Design review of a minibinder against a DUF306 domain-containing protein

A methionine on a loop is the most distinctive residue of this site on the target, a DUF306 domain-containing protein from Micrococcaceae. Beside its loop lies a patch of strands bearing a tryptophan, a glycine and an isoleucine. The binder had 84 residues and met these surfaces with its first and fourth helices.

Target sequence: MKRLAGLMAAGALALGLAACGSSSGPAEQAPASPDGTWGTEAEGQPWMNLGSDGKISGSDGCNNLIGQWTEKDGTVDFGAMGSTQMYCEGVDSWLGGAATATISGDKMTFSDAKGDQIGTLTRSK

Starting binder sequence: MSEEELRFLMKGSVKAAAYGKEEKKVAKKYLKRLEKAKSKEELLKVFEEAFLEFYEIAKRKGKADGRMKIMKKQLEFFKNVVNQ

The predicted pose of the binder on its target:
């Protein structure tokens, strides 16, 4: 019962070892690349495309987002994103507040400028 | 801000303004025109026309004064970007 939670420990190795210069074990797999599309490109849904050129485009479900991204030590930094500030009733537009993100497998977890987690997106491309 | 970034943001604003049936018809028209625009100046002209048409709908409905105020601020922002 309690030892099934031990599988969670393997995930931590991918985050902690990104800086290793001479990796030699299976626990030393390259971190997931940030570039690609996260979330579902659909009306009213949050999504973000991180281009290999360091640019982003996306939507928080209400407003379109533009900006740039960089990555250091497994942390994606969005800097200052540009968006319009329309209000959409019934839309949780949390993605527009993203300042940083981390990646674990097919999930990107976003945090605001205070460092509080604000949501996740699943890779779609 | 590039022309493509400006077009993308303006399309987002037009989409967000399209929450009712009448507004959706207006949005469809202006999204096509934003896609066809060939300059930042043309984009701004199209966006201003979209704002005015959305404003007339809101005025007839007696609603969404806050939403149109926000979109007016966005129009002024885009004017500043285009006109430097």
């Amino acid at each position: 019962m309690k030892r099934l939670a031990g599988l969670m420990a393997a995930g931590a190795l991918a985050l902690g070892l990104a800086a290793c210069g001479s990796s030699s074990g299976p626990a030393e797999q390259a971190p997931a690349s940030p570039d690609g599309t996260w979330g579902t490109e659909a009306e009213g849904q949050p999504w973000m495309n991180l281009g290999s050129d360091g640019k982003i485009s996306g939507s928080d479900g209400c407003n379109n987002l533009i900006g740039q991204w960089t990555e250091k030590d497994g942390t994606v930094d969005f800097g200052a994103m540009g968006s319009t500030q329309m209000y959409c009733e019934g839309v949780d537009s949390w993605l527009g507040g993203a300042a940083t993100a981390t990646i674990s497998g097919d999930k990107m977890t976003f945090s605001d400028a205070k460092g509080d987690q604000i949501g996740t997106l699943t890779r779609s491309k | 801000m590039s022309e493509e970034e400006l077009r993308f943001l303006m399309k987002g604003s037009v989409k967000a303004a399209a929450y009712g049936k009448e507004e959706k018809k207006v949005a469809k028209k202006y999204l096509k025109r934003l896609e066809k625009a060939k300059s930042k100046e043309e984009l701004l002209k199209v966006f201003e026309e979209a704002f005015l048409e959305f404003y007339e709908i809101a005025k007839r409905k007696g609603k969404a004064d806050g939403r149109m105020k926000i979109m007016k601020k966005q129009l002024e922002f885009f004017k500043n970007v285009v006109n430097q």

Nothing here was assayed: the structures and every effect on binding are a model's predictions.

In the starting binder's helix 1, F8 lay across the target's strands, E5 and L9 rested on target I66, and S13 met target T84. Binder A16, together with R67, I70 and Q74 from helix 4, surrounded the target's methionine, M86. Each candidate was made from, and compared with, the best design up to that point, called the template.

Candidate 1. R67->K and M71->E were made together in helix 4. R67 had rested on target M86 and hydrogen-bonded to the backbone of target Y87, while M71 had only grazed M86. With both changes, the binder was predicted to grip the target worse. Neither new residue held a steady contact. Binder I70 also lost target M86 and binder Q74 lost target T84, although binder L9 gained target N64. Helix 4 seemed to have loosened from the loop, but neither change could be blamed alone.

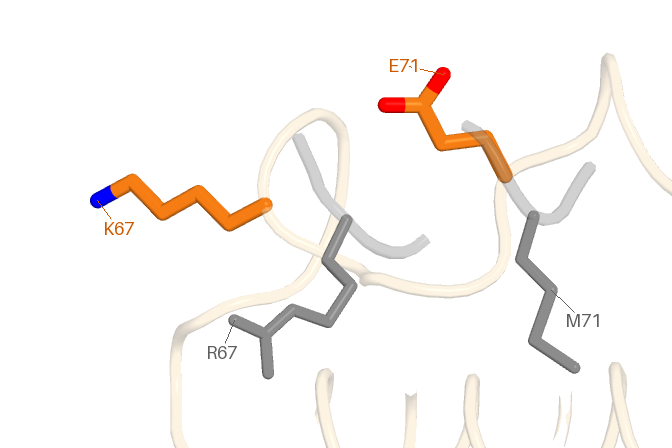
R67->K and M71->E, with the old binder laid onto the new pose, old side chains in gray and new in orange; target residues, blue in other close-ups, are too distant to be drawn. The close-ups each come from a single predicted structure, whose polar contacts are dashed; the text goes by what most predictions agree on, which may be fewer bonds.

Candidate 2. G66->R put a long, charged side chain in helix 4, where glycine had made no lasting contact. With it applied, predicted binding was roughly maintained, and the template stayed as it was. The arginine found no steady partner either, which may explain the result. Its neighbor R67 stopped packing against target M86 at no evident cost.

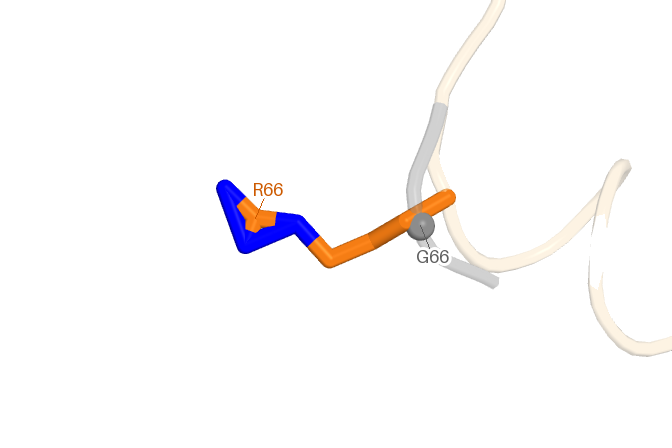
G66->R, with no target residue near enough to be drawn.

Candidate 3. F78->S replaced a helix 4 ring that had only brushed target T84. Once serine was in the sequence, computed affinity was far lower. The model could no longer place the binder with confidence. So light a contact does not explain so large a loss; the ring may also have supported the binder's own fold.

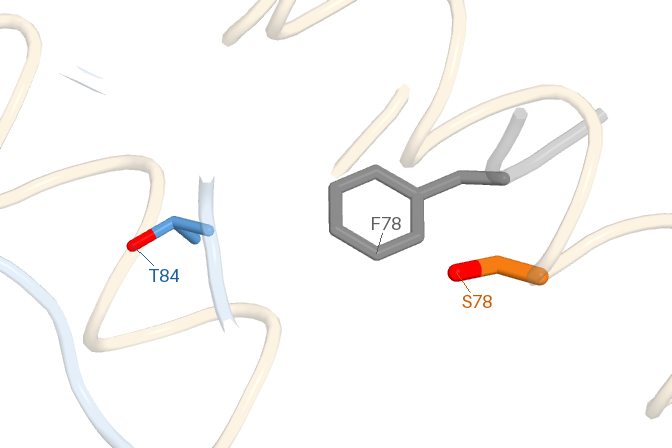
F78->S beside target T84.

Candidate 4. I70->D put a carboxylate in helix 4, where isoleucine had leaned on target M86. The prediction for this change was greatly improved binding, and the candidate became the template. D70 kept the M86 contact and added a hydrogen bond to the backbone of target Y87. In helix 1, L9 gained target N64 and S13 gained target M86. A loop can leave backbone amides free to donate hydrogen bonds, and aspartate probably satisfied one that isoleucine could not.

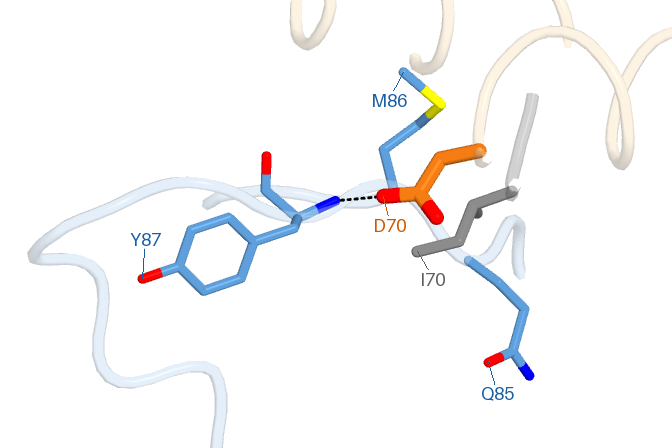
I70->D with target Q85, M86 and Y87.

Candidate 5. F8->Y was paired with D70->M. F8 had covered target W47, S57, G58, N64 and I66, with a backbone hydrogen bond to N64, while D70 had engaged target M86 and Y87. When the binder took on both, its modelled engagement was severely impaired. No reliable bound arrangement emerged. Methionine cannot reproduce a carboxylate's hydrogen bond, and tyrosine's hydroxyl may have crowded the strands, but this pair did not separate the effects.

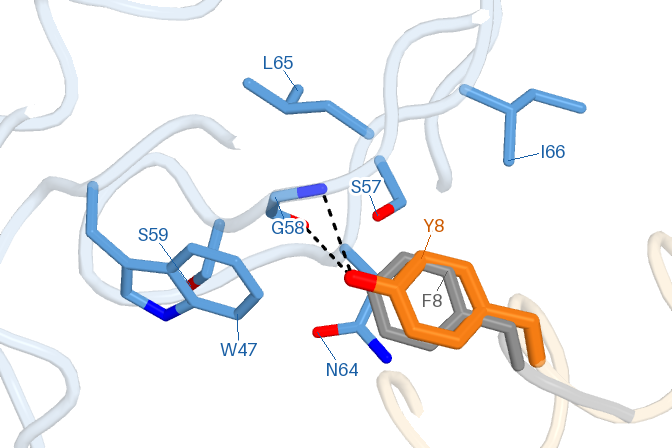
F8->Y among target W47, S57, G58, N64 and I66.

Candidate 6. L9->I altered a helix 1 leucine that had touched target N64, I66, S83 and T84, bridging strand and loop. With isoleucine, the binder was expected to grip far worse. I9 kept all of these but S83, and binder S13 lost target M86. The two side chains are equal in size, so shape was the likely cause: isoleucine branches closer to the backbone and may have shifted how the helix sat.

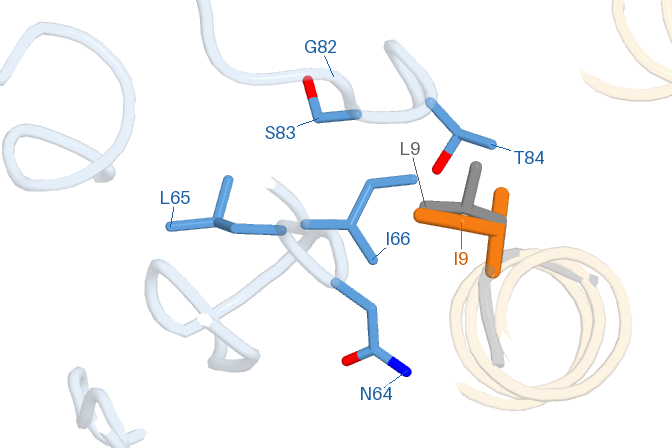
L9->I with target N64, I66, S83 and T84.

Candidate 7. G66->R was tried on the template carrying D70, where the glycine still had no steady partner. With it applied, modelled binding was about the same, and the change was not kept. This time R66 lay against target Y87. Arginine often packs well on aromatic rings, but restraining so flexible a side chain may have offset the gain.

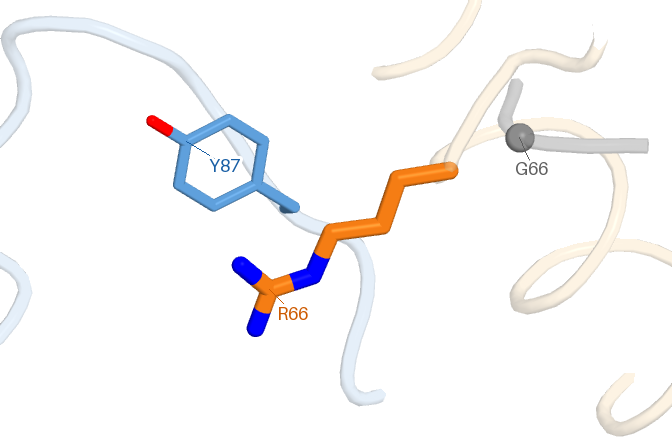
G66->R beside target Y87, with the old binder laid onto the new pose.

Candidate 8. S13->T added a methyl group to a helix 1 residue that sat against target M86. Once threonine was in the sequence, predicted affinity was higher, and T13 joined D70 in the template. T13 still met M86, while binder L9 lost target S83. The contacts alone do not account for the gain. The methyl may have filled a small gap beside the methionine.

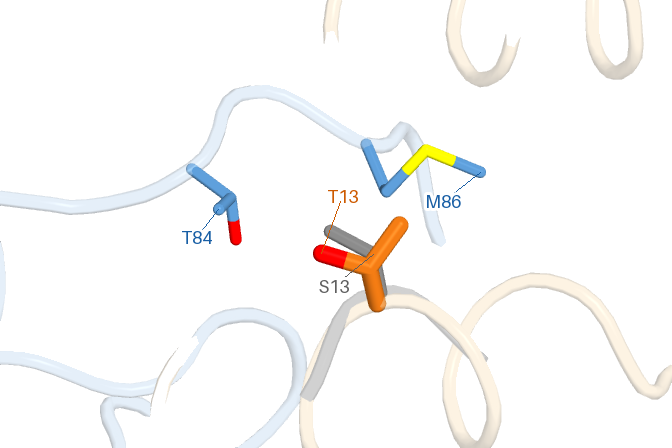
S13->T with target T84 and M86.

Candidate 9. A16->G came with Y19->Q. A16 in helix 1 had packed against target M86, and Y19, in a binder loop, had skimmed target Y87. Binding was predicted to be much weaker than the template's. G16 hardly reached M86, and Q19 made no lasting contact. Losing alanine's methyl could have cost both packing and helix stability, though removal of the ring may also have mattered.

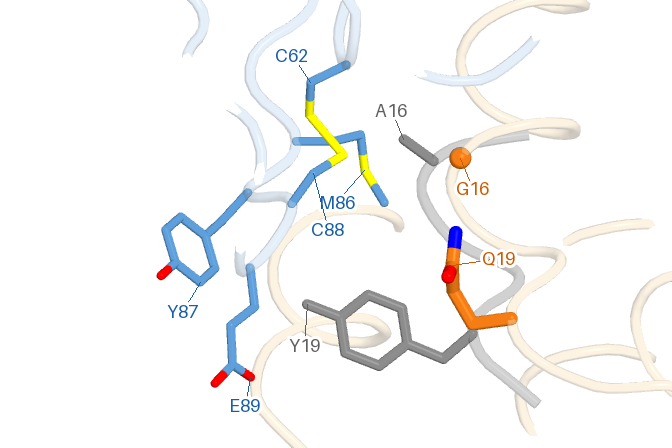
A16->G and Y19->Q with target C62, M86, Y87, C88 and E89.

Candidate 10. F8->W was combined with M71->V. F8 had spanned the target's strands from W47 to I66, and M71 by now rested on target M86. When the binder took on the pair, its computed engagement was impaired. W8 gave up I66 but added hydrogen bonds to the backbone of target G58 and L65, and V71 still reached M86. Binder L9 regained target S83, but binder D70 lost its bond to target Y87, and a salt bridge between binder K24 and target E43 disappeared. Either change may have moved the binder enough to outweigh the new bonds.

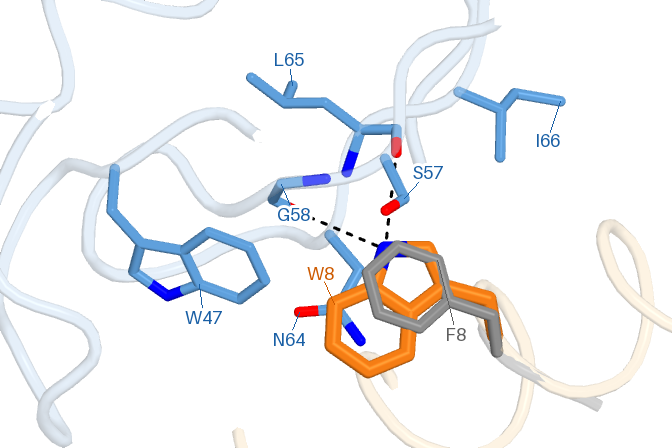
F8->W among target W47, S57, G58, N64, L65 and I66.

Candidate 11. G12->S and M71->I were made together. G12 in helix 1 had lightly touched target C62 and N64, and M71 had lain against target M86. With these changes, the predicted grip was far worse. The model settled on no trustworthy placement. Glycine may let helix 1 approach more closely than serine allows, but the branched residue at position 71 could also have been responsible.

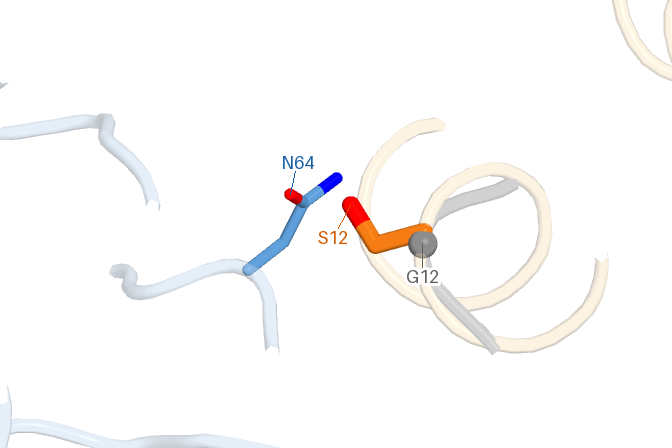
G12->S beside target N64, with the variant laid onto the earlier design's pose.

Candidate 12. T13->L enlarged a helix 1 side chain that had packed against target M86. With it applied, binding was expected to be sharply reduced. L13 touched both T84 and M86 on the target, so lost contact was not the explanation. Taken with serine and threonine, this suggested a space with room for an extra methyl but not for leucine. The missing hydroxyl may have counted too.

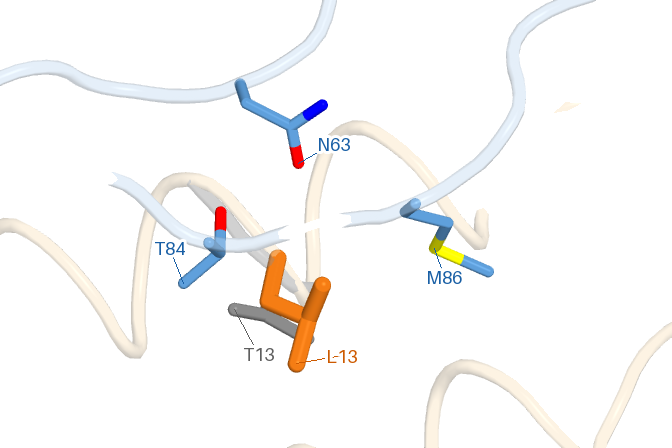
T13->L with target N63, T84 and M86.

Candidate 13. F8->Y was made alone, on the ring that had covered target W47, S57, G58, N64 and I66. Once tyrosine was in the sequence, modelled affinity was far lower. Y8 kept the backbone bond to N64 and gained a hydrogen bond to the backbone of G58, but lost W47. Accommodating the hydroxyl probably displaced the ring and carried a cost in shed water. As with tryptophan, new hydrogen bonding came with less complete coverage of the patch.

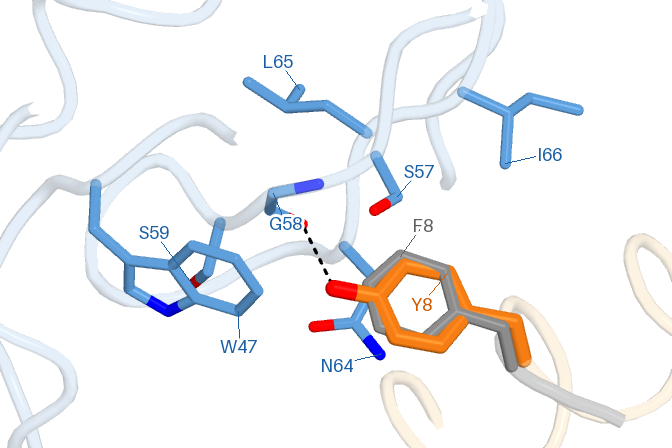
F8->Y with target W47, S57, G58, S59, N64 and I66.

Candidate 14. G12->P replaced the helix 1 glycine that had grazed target C62 and N64. The prediction was greatly weakened binding relative to the template. The complex could not be modelled with confidence. Proline lacks the amide hydrogen a helix needs and adds bulk, so it may have distorted the helix or crowded the target. Crowding would also fit the earlier candidate with serine here.

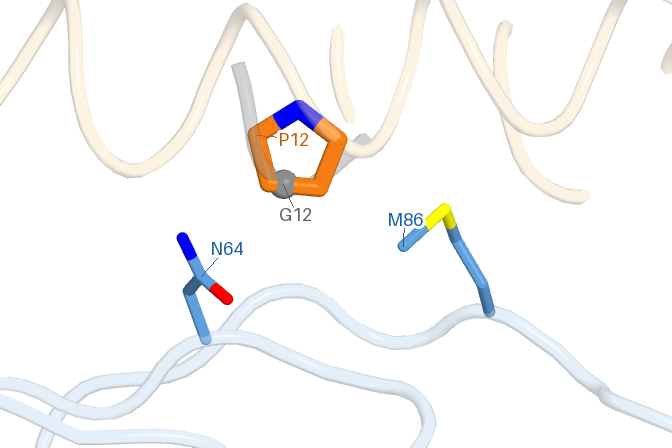
G12->P with target N64 and M86.

Candidate 15. L9->H put a polar ring in helix 1, where leucine had contacted target N64, I66 and T84. When the binder took on histidine, its predicted engagement was badly impaired. Its position on the target became uncertain. A flat, polar side chain presumably could not reproduce leucine's fit between strand and loop, which even isoleucine had not matched.

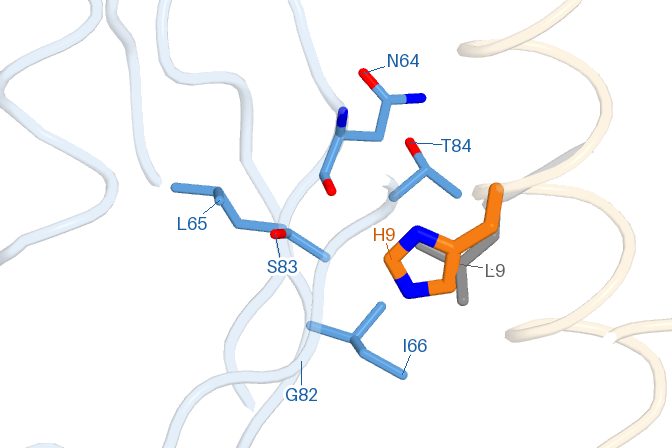
L9->H near target N64, I66, S83 and T84, with the variant laid onto the earlier design's pose.

Candidate 16. A16->E was paired with R67->L. A16 had sat against target M86, which R67 touched only lightly in this template. With both changes, the binder was computed to grip far worse. E16 lay against target C88 instead of M86, and L67 remained marginal. Binder M1 gained target I66, while binder K24 lost its salt bridge to target E43. Glutamate may have been too long and polar for alanine's place, although its effect was not isolated.

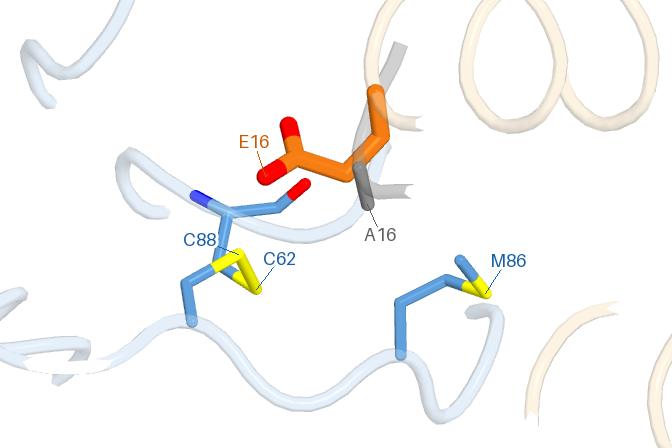
A16->E with target C62, M86 and C88.

Candidate 17. G66->R and Q74->D were combined in helix 4. G66 had lacked a steady contact, and Q74 had rested on target T84. With the pair applied, predicted binding was enhanced, and both entered the template. D74 kept T84 and hydrogen-bonded to the backbone of target Q85. R66 lay against target Y87, and binder R67 again packed against target M86. Since G66->R alone had made little difference on earlier templates, the new backbone bond was a plausible cause, but Q74->D was never tried alone and the two may have cooperated.

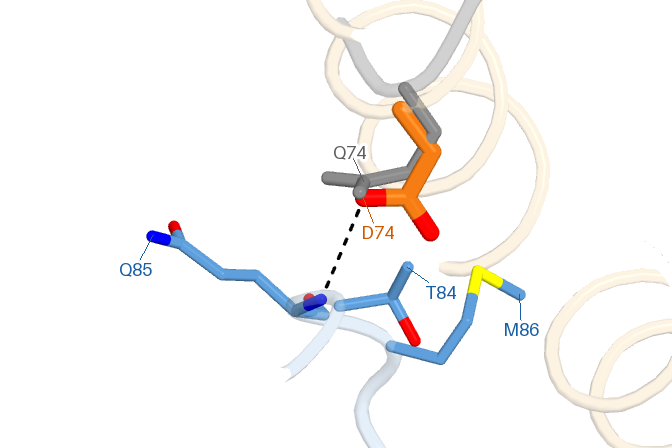
Q74->D with target T84, Q85 and M86.

Candidate 18. L9->Y came with M71->G. L9 had met target N64, I66 and T84, and M71 had met target M86. Once both changes were in the sequence, expected affinity was far lower. The model gave no dependable picture of the complex. Tyrosine may have fitted leucine's space poorly, while glycine removed a packing side chain and could have weakened helix 4; their shares remained unknown.

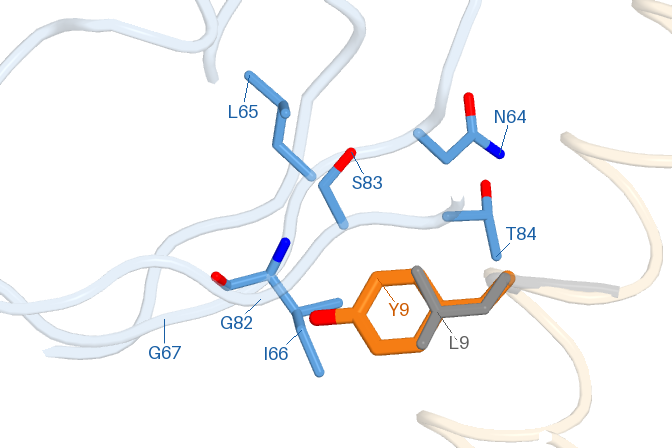
L9->Y near target N64, I66, S83 and T84, with the variant laid onto the earlier design's pose.

Candidate 19. F8->K exchanged the ring lying over target W47, S57, G58, N64 and I66 for a flexible, charged chain. Binding was predicted to be far weaker than the template's. No convincing bound position was found. Lysine probably lacked the flat, nonpolar face this patch suited, and burying its charge there would be costly.

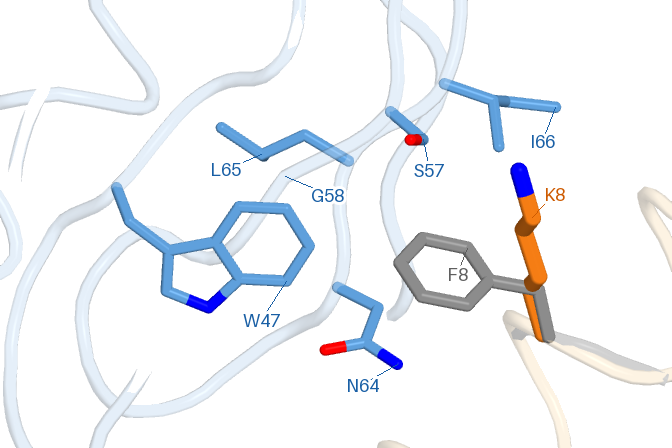
F8->K near target W47, S57, G58, N64 and I66, with the variant laid onto the earlier design's pose.

The best design of the series was candidate 17, which carried S13->T, G66->R, I70->D and Q74->D. It was predicted to bind far better than the starting binder, and its interface was modelled with confidence.

Final binder sequence: MSEEELRFLMKGTVKAAAYGKEEKKVAKKYLKRLEKAKSKEELLKVFEEAFLEFYEIAKRKGKADRRMKDMKKDLEFFKNVVNQ

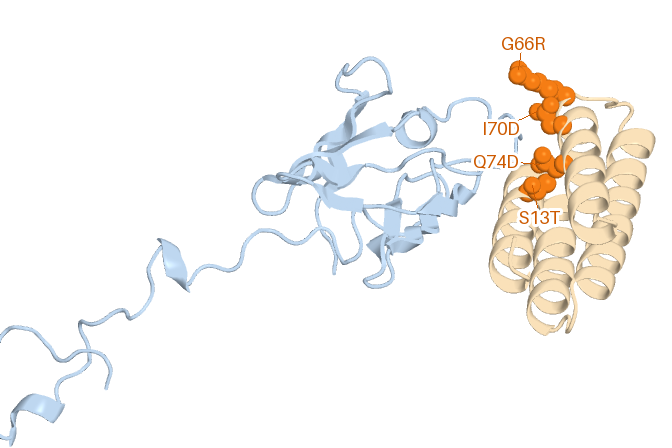
The whole final complex, with the target in pale blue, the binder in pale orange and the side chains that differ from the start as orange spheres.

Against the target's strands, the predictions favored closely fitted nonpolar side chains on helix 1. Of the residues tried at binder position 8, only phenylalanine reached both target W47 and I66. Leucine at position 9 bridged target I66 and T84, and even its isomer fared much worse. Further along the helix, small residues were preferred: glycine at 12, threonine at 13 and alanine at 16, the last supported only by paired changes.

Along the target's loop, the predictions favored packing around M86 combined with hydrogen bonds to the backbone. Aspartate at binder position 70, bonded to target Y87, gave the largest predicted gain. Aspartate at 74, bonded to target Q85, helped in company with arginine at 66. Binder F78 was worth keeping despite its modest contact, as were R67 and M71 on the weaker evidence of paired changes.

The predictions argued against polar or charged groups at binder positions 8 and 9, proline at 12, a bulky residue at 13 and a small polar one at 78. An added contact or hydrogen bond was not enough by itself: new bonds accompanied better predicted binding where short side chains reached the loop's backbone while keeping their existing packing.